# Reading a nanobody interface on a GCN5 family acetyltransferase

The target is a GCN5 family acetyltransferase, or possibly one domain of it. The site combines aromatic strand residues, acidic loops and parts of nearby helices.

Target sequence: MTSAYPLPVDFDKVGDYPARAGAGGGYVWDELLEYRVWMHPERGAPDECDGEDYYYPFATYEEAIEFCQSVEGAEEPLALVLQREHLDEPEPGVYRHVTEPRHAEWPVEFLSRPRRTPDTIPNFLADDAPKNRLEPVSEL

Starting nanobody (VHH) sequence: QLQLVESGGGLVQAGGSMRLSCAASRNIFPYIMGWHRQAPGKQRELVAKILIGGTLYADSVKGRFTISRDNTKNTVYLQMNSLKVEDTAVYYCAARSLRNGSRYWGQGTQVTVSS

Computed backbone of the complex, before any changes:
């Protein structure tokens, strides 16, 4: 059982990041920015934003999961991460290394992958890379 | 469009207290409310904000400043105690939408702390 979830690189910025984020990106990550609990009025959450979904930001996974379990209509926590570099998939099975930083929003279990190193993306693109390399649980 | 109007700024002696108010043009419940400040020649920085899980304060103001909100008046307050010359800045009320992250700013109020 992994006992430690990453903490934000900058606690003062929690709640200040844009809502828009990418998805996937090869599930490589550089920094944790915040945890998010999305609220869905159609699933019983309070209608705080004119019928739209909305989210609460949290500094820790523990706060996020505790909140999620205490209310109706909440989604399981997501992690907002910084991807200084990522993998794009413009067509199925075709990968492209992108070096432009962006934010991504993911299920928290993808944080079980190690942080990106200079070799993370080159190893992903190597001819001998594992076929299951995009799965949520990292394979070595 | 959410509009934010700050009041309560002015001149105060070091060691003194001051309370800032931020009146919102509509219900503040669907927003993360906070205060930022900008000293001459410096970048705007967080002072305090209210999250669902608790309040956050910049290290430089912890123990001296308190943020609070009154949802029935659509107003956010910043109580500033034990003021220092370094607290001199324009203070801005800020809101960030829980729906889409849009940021709204007030026009700012000057706080000047004299020694």
């Amino acid at each position: 059982m992994t006992s430690a979830y990453p903490l934000p690189v900058d606690f003062d910025k929690v709640g200040d990041y844009p809502a828009r984020a990418g998805a996937g990106g090869g599930y490589v990550w550089d920094e944790l920015l915040e945890y998010r609990v999305w609220m869905h009025p159609e699933r019983g959450a309070p209608d705080e934003c004119d019928g739209e979904d909305y989210y609460y930001p949290f500094a820790t996974y523990e706060e996020a999961i505790e909140f999620c379990q205490s209310v109706e209509g909440a989604e399981e926590p997501l992690a907002l991460v910084l991807q200084r570099e990522h993998l794009d998939e413009p067509e199925p099975g075709v990968y492209r290394h992108v070096t432009e930083p962006r934010h991504a929003e993911w299920p928290v279990e993808f944080l079980s992958r190690p942080r990106r190193t200079p070799d993370t993306i080159p190893n992903f693109l190597a001819d001998d890379a594992p076929k299951n390399r995009l799965e949520p649980v990292s394979e070595l | 469009q959410l509009q934010l109007v700050e009041s309560g700024g002015g001149l105060v002696q070091a060691g003194g207290s001051m309370r800032l108010s931020c009146a919102a043009s509509r219900n503040i419940f669907p927003y993360i409310m906070g205060w930022h400040r900008q000293a001459p020649g410096k970048q705007r920085e967080l002072v305090a904000k209210i999250l669902i899980g608790g309040t956050l304060y910049a290290d430089s103001v912890k123990g001296r400043f308190t943020i609070s909100r009154d949802n029935t008046k659509n107003t956010v307050y910043l109580q500033m105690n034990s003021l220092k010359v370094e607290d001199t800045a324009v203070y801005y009320c800020a809101a960030r939408s829980l729906r889409n992250g849009s940021r709204y700013w007030g026009q700012g109020t000057q706080v000047t702390v004299s020694s």

All structures and outcomes here are computed rather than measured, so real binding may differ. Each variant is compared with the parent sequence, meaning the best design so far, and every change is in the binder.

## 1. L98K

When L98K is introduced into CDR3, predicted binding holds steady. Leucine rests against target Y54 and Y56 and shares a backbone hydrogen bond with Y55. Lysine keeps only the Y56 contact but adds a salt bridge to target E48, apparently an even trade. Elsewhere, binder L56 meets target D12 and binder R96 meets target Y17. The parent sequence stays.

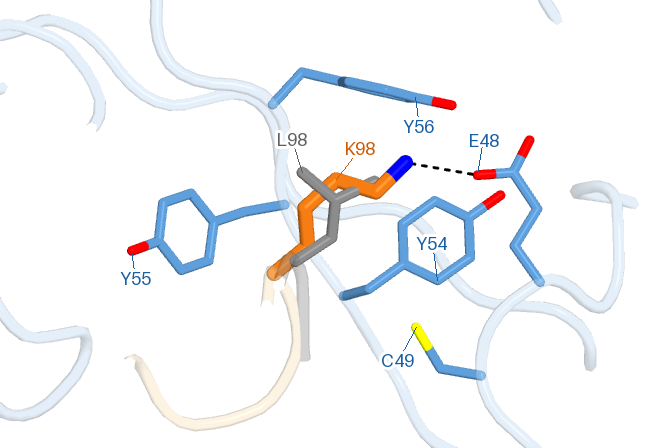
L98K, with the old side chain gray, the new one orange, and target residues including E48, Y54 and Y56 blue. Here and below, any dashes link polar atoms that lie close in one sampled model; the text goes by what most predictions agree on, which may be fewer bonds.

## 2. L98Q

With L98Q, binding is expected to decrease relative to the parent sequence. The variant has no reliable placement on the target. Glutamine plausibly gives up leucine's hydrophobic fit against the target tyrosines without offering lysine's compensating charge, and L98 stays.

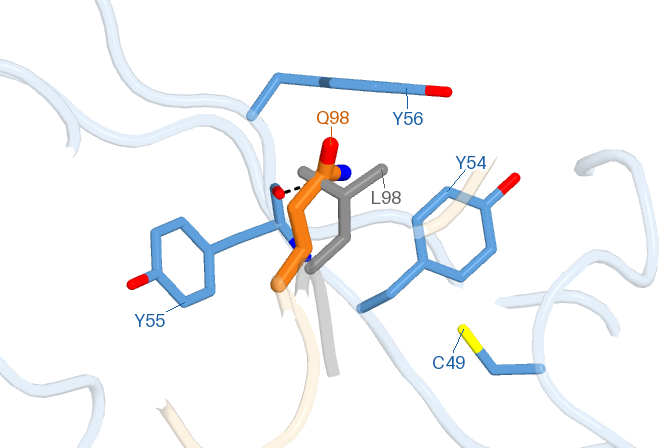
L98Q beside target C49, Y54, Y55 and Y56.

## 3. Y57F

For predicted binding, Y57F is inconsequential. This CDR2 residue only grazes target D12 with or without its hydroxyl, so there seems little to gain or lose. The change is not kept here.

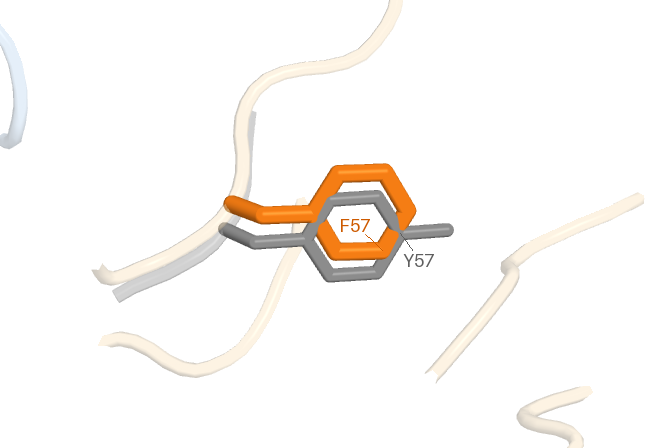
Y57F, with no target residue near enough to draw.

## 4. R96Y and R99I

Against the parent sequence, R96Y with R99I likely loses heavily on predicted binding. In CDR3, R96 hydrogen bonds to the backbone of target G15 and D16, while R99 lies against target C49 and E52. The variant cannot be placed confidently. Removing positive charges beside acidic loops may be costly, but neither change is isolated, and both are dropped.

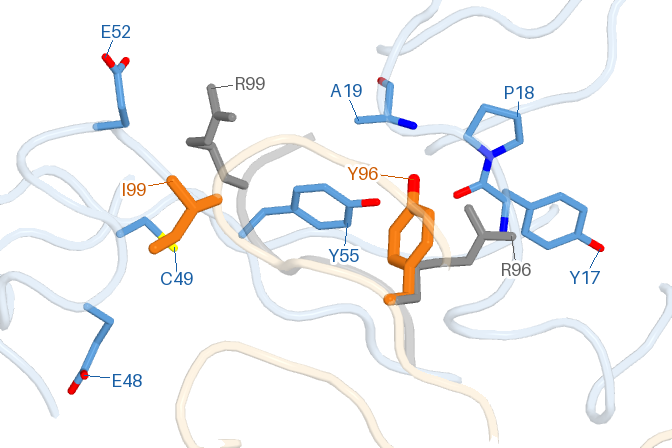
R96Y and R99I laid onto the earlier design's pose, near target Y17, C49, E52 and Y55.

## 5. G101M

Once G101M is introduced, the nanobody is predicted to become a weaker binder. This CDR3 glycine just brushes target A19, and the variant's pose is uncertain. Methionine may crowd the loop or restrict a backbone shape that glycine allows, so G101 remains.

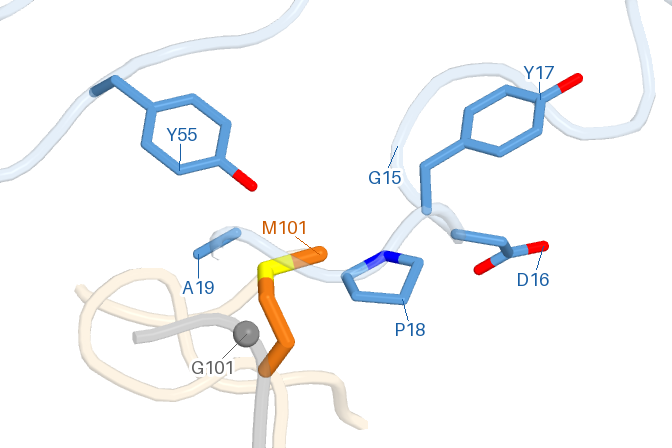
G101M near target G15 through A19 and Y55.

## 6. R99K

In the model, the R99K variant seems to bind about as strongly as the parent sequence. Lysine preserves both the positive charge and the packing against target C49 and E52, suggesting that arginine's guanidinium group is dispensable here. The parent sequence is unchanged.

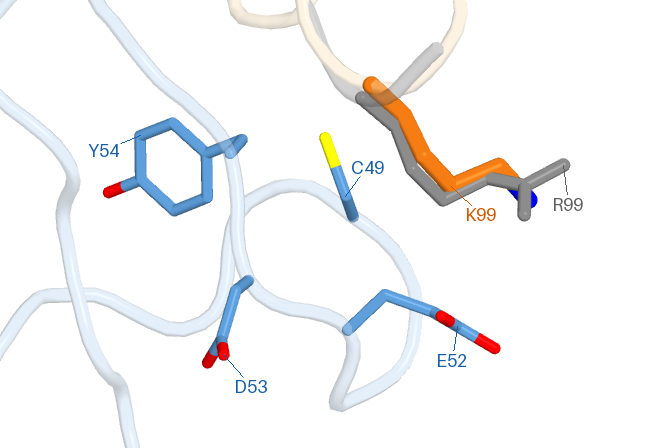
R99K beside target C49, E52, D53 and Y54.

## 7. P30N and G53R

When P30N and G53R are introduced together, predicted binding declines. P30 in CDR1 skims target E48 and C49, and G53 in CDR2 skims target E63. No dependable pose shows what replaces these contacts. Lost proline rigidity or added arginine bulk could be responsible, and neither change is kept.

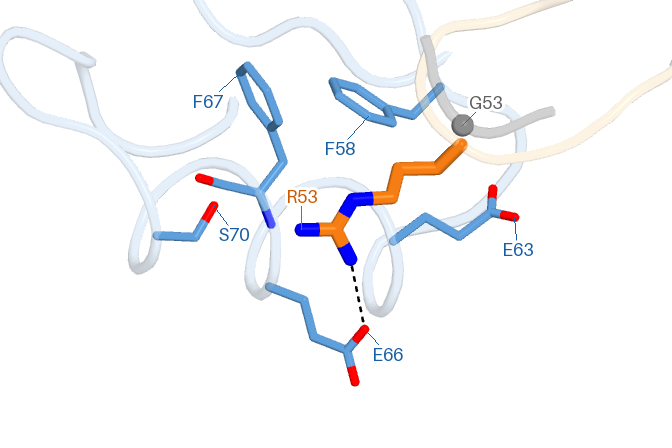
G53R near target F58, E63, E66 and F67.

## 8. I32V and R99L

With I32V and R99L, binding is expected to fall sharply. I32 in CDR1 sits against target G15 and P57, and valine shortens its reach. Leucine removes the binder's charge beside target E52. The variant's placement is unresolved and the two effects cannot be separated, so the cause stays open. Both are discarded.

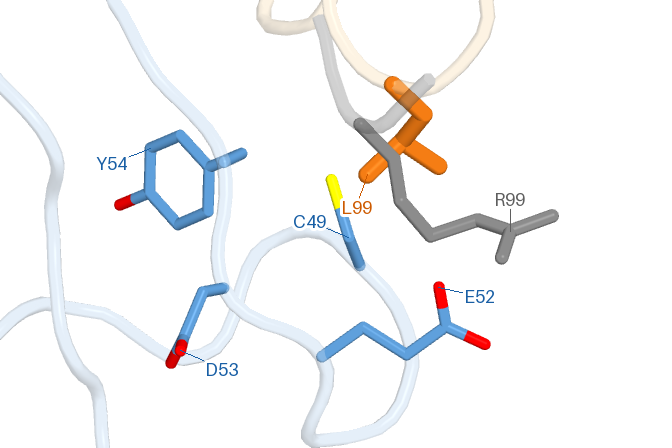
R99L beside target C49, E52, D53 and Y54.

## 9. L98F and R99K

For predicted binding, L98F with R99K is harmful. There is no trustworthy pose, but R99K alone is neutral, which points to L98F. A rigid ring may fit against target Y54 and Y56 less readily than leucine does. The parent sequence stands.

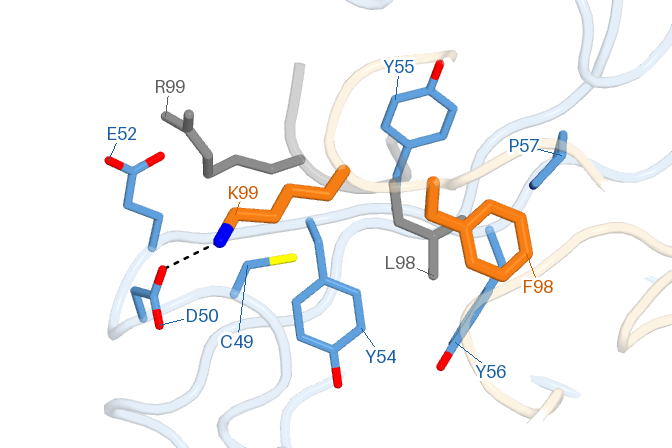
L98F and R99K with target residues including C49, E52, Y54 and Y56.

## 10. I32S and K49V

Against the parent sequence, I32S with K49V is expected to lose on binding by a wide margin. K49 in CDR2 hydrogen bonds to the backbone of target D12 and V14 and forms a salt bridge with D16. Valine's side chain can do neither, while serine offers target G15 and P57 less hydrophobic surface than isoleucine. With no settled pose, either loss could matter, and both changes are dropped.

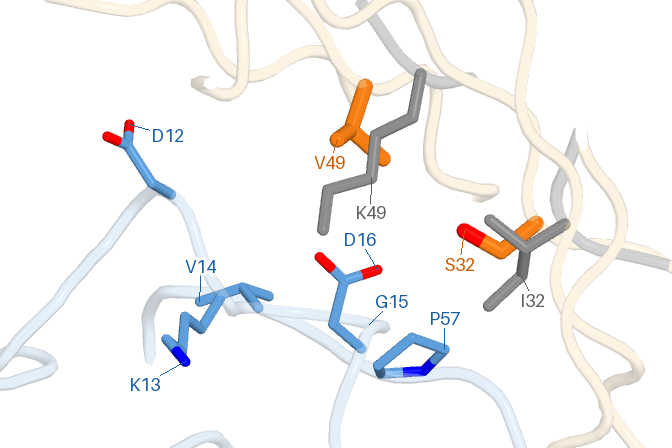
I32S and K49V near target D12 through D16 and P57.

## 11. F29Y

Once F29Y is introduced, the nanobody is predicted to bind neither more tightly nor more weakly. Either ring at this CDR1 position leans on target E48, and the hydroxyl finds no new partner. The change is not adopted.

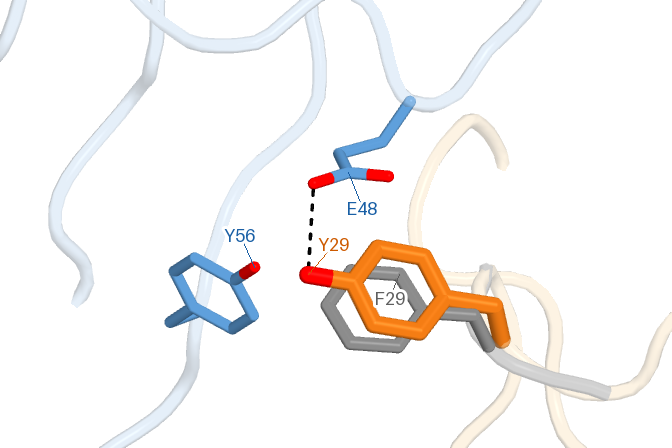
F29Y beside target E48 and Y56.

## 12. F29T

In the model, the F29T variant seems to bind far more strongly than the parent sequence. Phenylalanine presses against target E48, whereas threonine hardly reaches it, so the contacts alone do not explain the gain. A small polar residue may suit this acidic edge better than either aromatic ring. F29T joins the parent sequence.

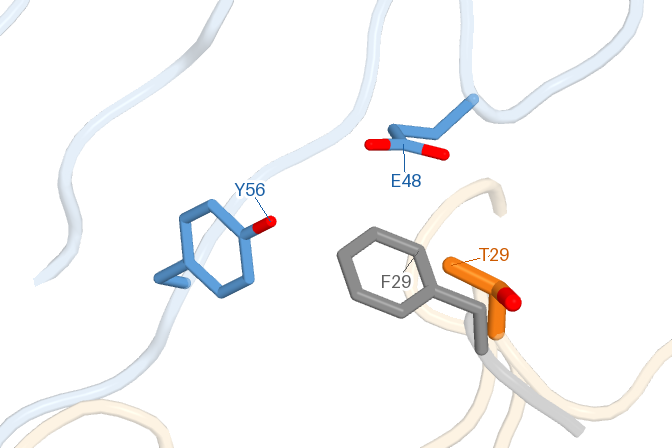
F29T beside target E48 and Y56.

## 13. K49N

When K49N is introduced into this new parent sequence, predicted binding declines. Asparagine hydrogen bonds to target D16, but the salt bridge and the backbone bonds to target D12 and V14 disappear. A new contact between binder L56 and target V14 apparently cannot replace lysine's reach and charge. K49 stays.

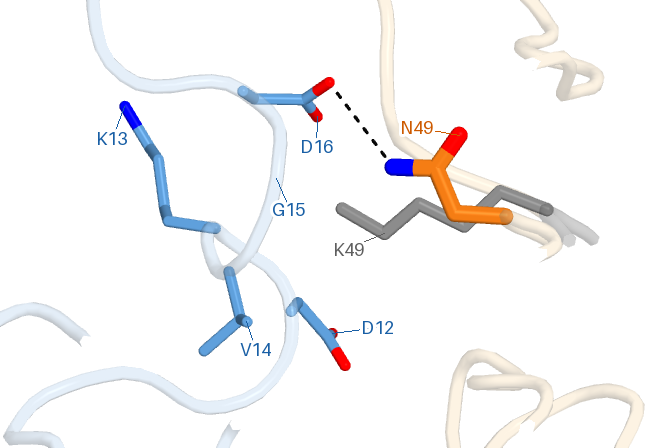
K49N beside target D12 through D16.

## 14. Y57F and R99A

With Y57F and R99A, binding is expected to increase. Binder position 57 goes from no stable contact to brushing target D12, while alanine keeps target C49 and releases E52. The earlier tie for Y57F hints that R99A matters more, perhaps by removing a flexible side chain that is costly to immobilize, but that tie comes from a different parent sequence. Both changes carry forward.

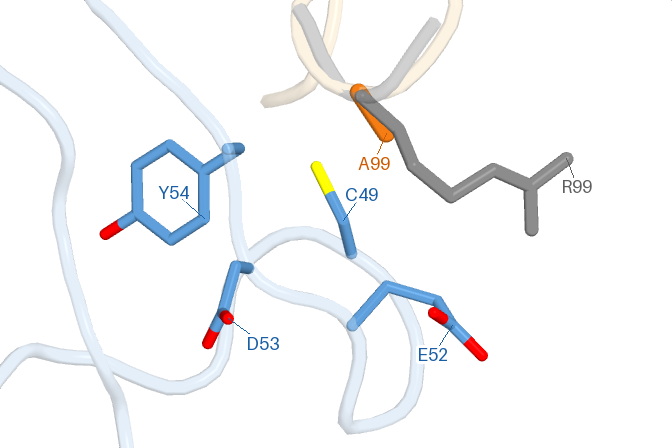
R99A beside target C49, E52, D53 and Y54.

## 15. N100E

For predicted binding, N100E makes little difference. This CDR3 asparagine only grazes target A19, and glutamate has no lasting contact, which may be why its negative charge is tolerated. N100 remains.

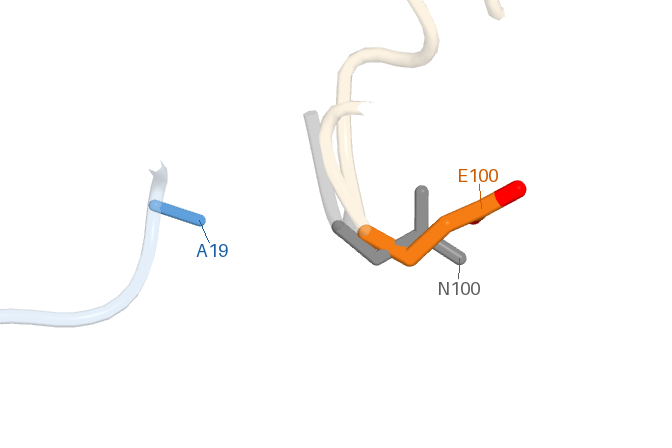
N100E near target A19.

## 16. I52F

Against the parent sequence, I52F likely loses badly on predicted binding. At this CDR2 position, both side chains nestle against target Y56, F58 and F67, so the contacts leave the drop unexplained. The aromatic patch may accommodate a compact branched residue better than another ring. I52 is retained.

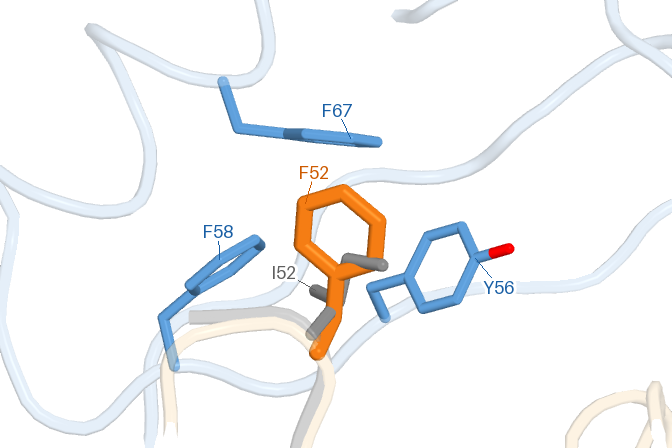
I52F against target Y56, F58 and F67.

## 17. R103H

Once R103H is introduced, the nanobody is expected to be neither a tighter nor a weaker binder. The CDR3 salt bridge to target D16 gives way to a glancing contact. That bridge may be expendable because binder K49 also pairs with target D16 in the parent sequence. R103 stays.

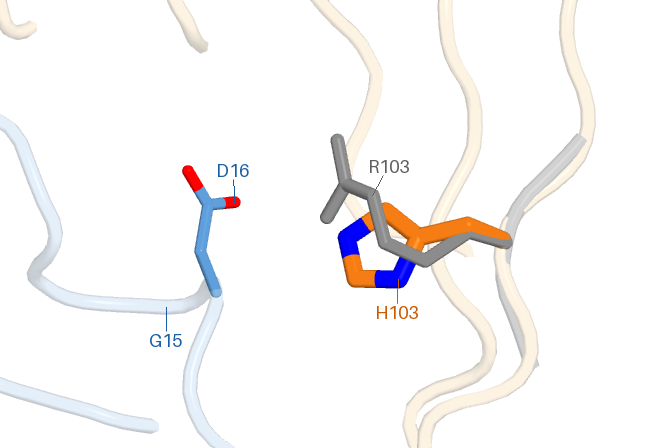
R103H near target G15 and D16.

## 18. G53S

In the model, the G53S variant seems to bind more strongly than the parent sequence. Glycine only skims target F58 and E63, while serine settles against F58, probably filling a small gap beside binder I52. G53S is kept.

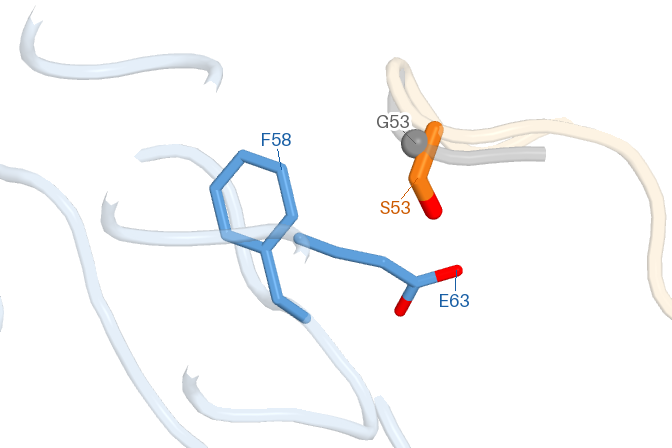
G53S beside target F58 and E63.

## The resulting design and what the target wants

The best design carries F29T, G53S, Y57F and R99A. It has a confidently modelled interface and is predicted to bind far better than the start.

Final sequence: QLQLVESGGGLVQAGGSMRLSCAASRNITPYIMGWHRQAPGKQRELVAKILISGTLFADSVKGRFTISRDNTKNTVYLQMNSLKVEDTAVYYCAARSLANGSRYWGQGTQVTVSS

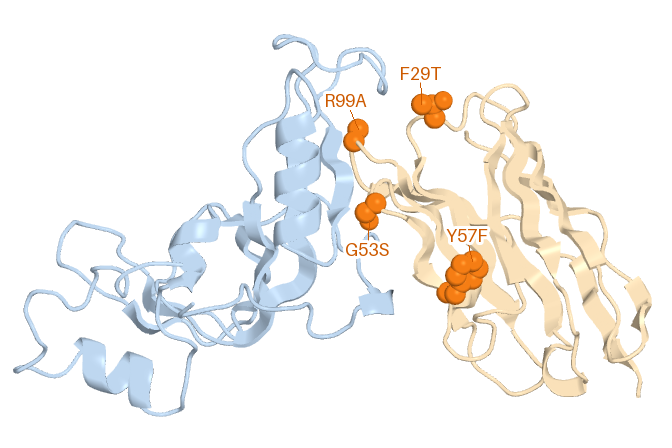
The final complex, with the target pale blue, the binder pale orange and side chains that differ from the start as orange spheres.

Along target D12 to Y17, the predictions favor long, positive hydrogen bond donors. Binder K49 has the clearest support. Binder R96 ends up bonding to target Y55 and the backbone of G15 and Y17, despite the like charge of nearby target R36, while the salt bridge from binder R103 appears optional.

Elsewhere they favor aliphatic packing: binder I52 against target Y56, F58 and F67, and binder L98 against target Y54 and Y56, although lysine ties at 98. Binder I32 covers target G15 and P57, and framework L46 meets target D12, but neither is tested alone.

At the edges, the predictions favor small binder residues: threonine at 29, serine at 53, glycine at 101, and alanine at 99 alongside F57. They argue against aromatic rings at 29, 52 and probably 98, glutamine at 98, methionine at 101, and a short neutral residue at 49.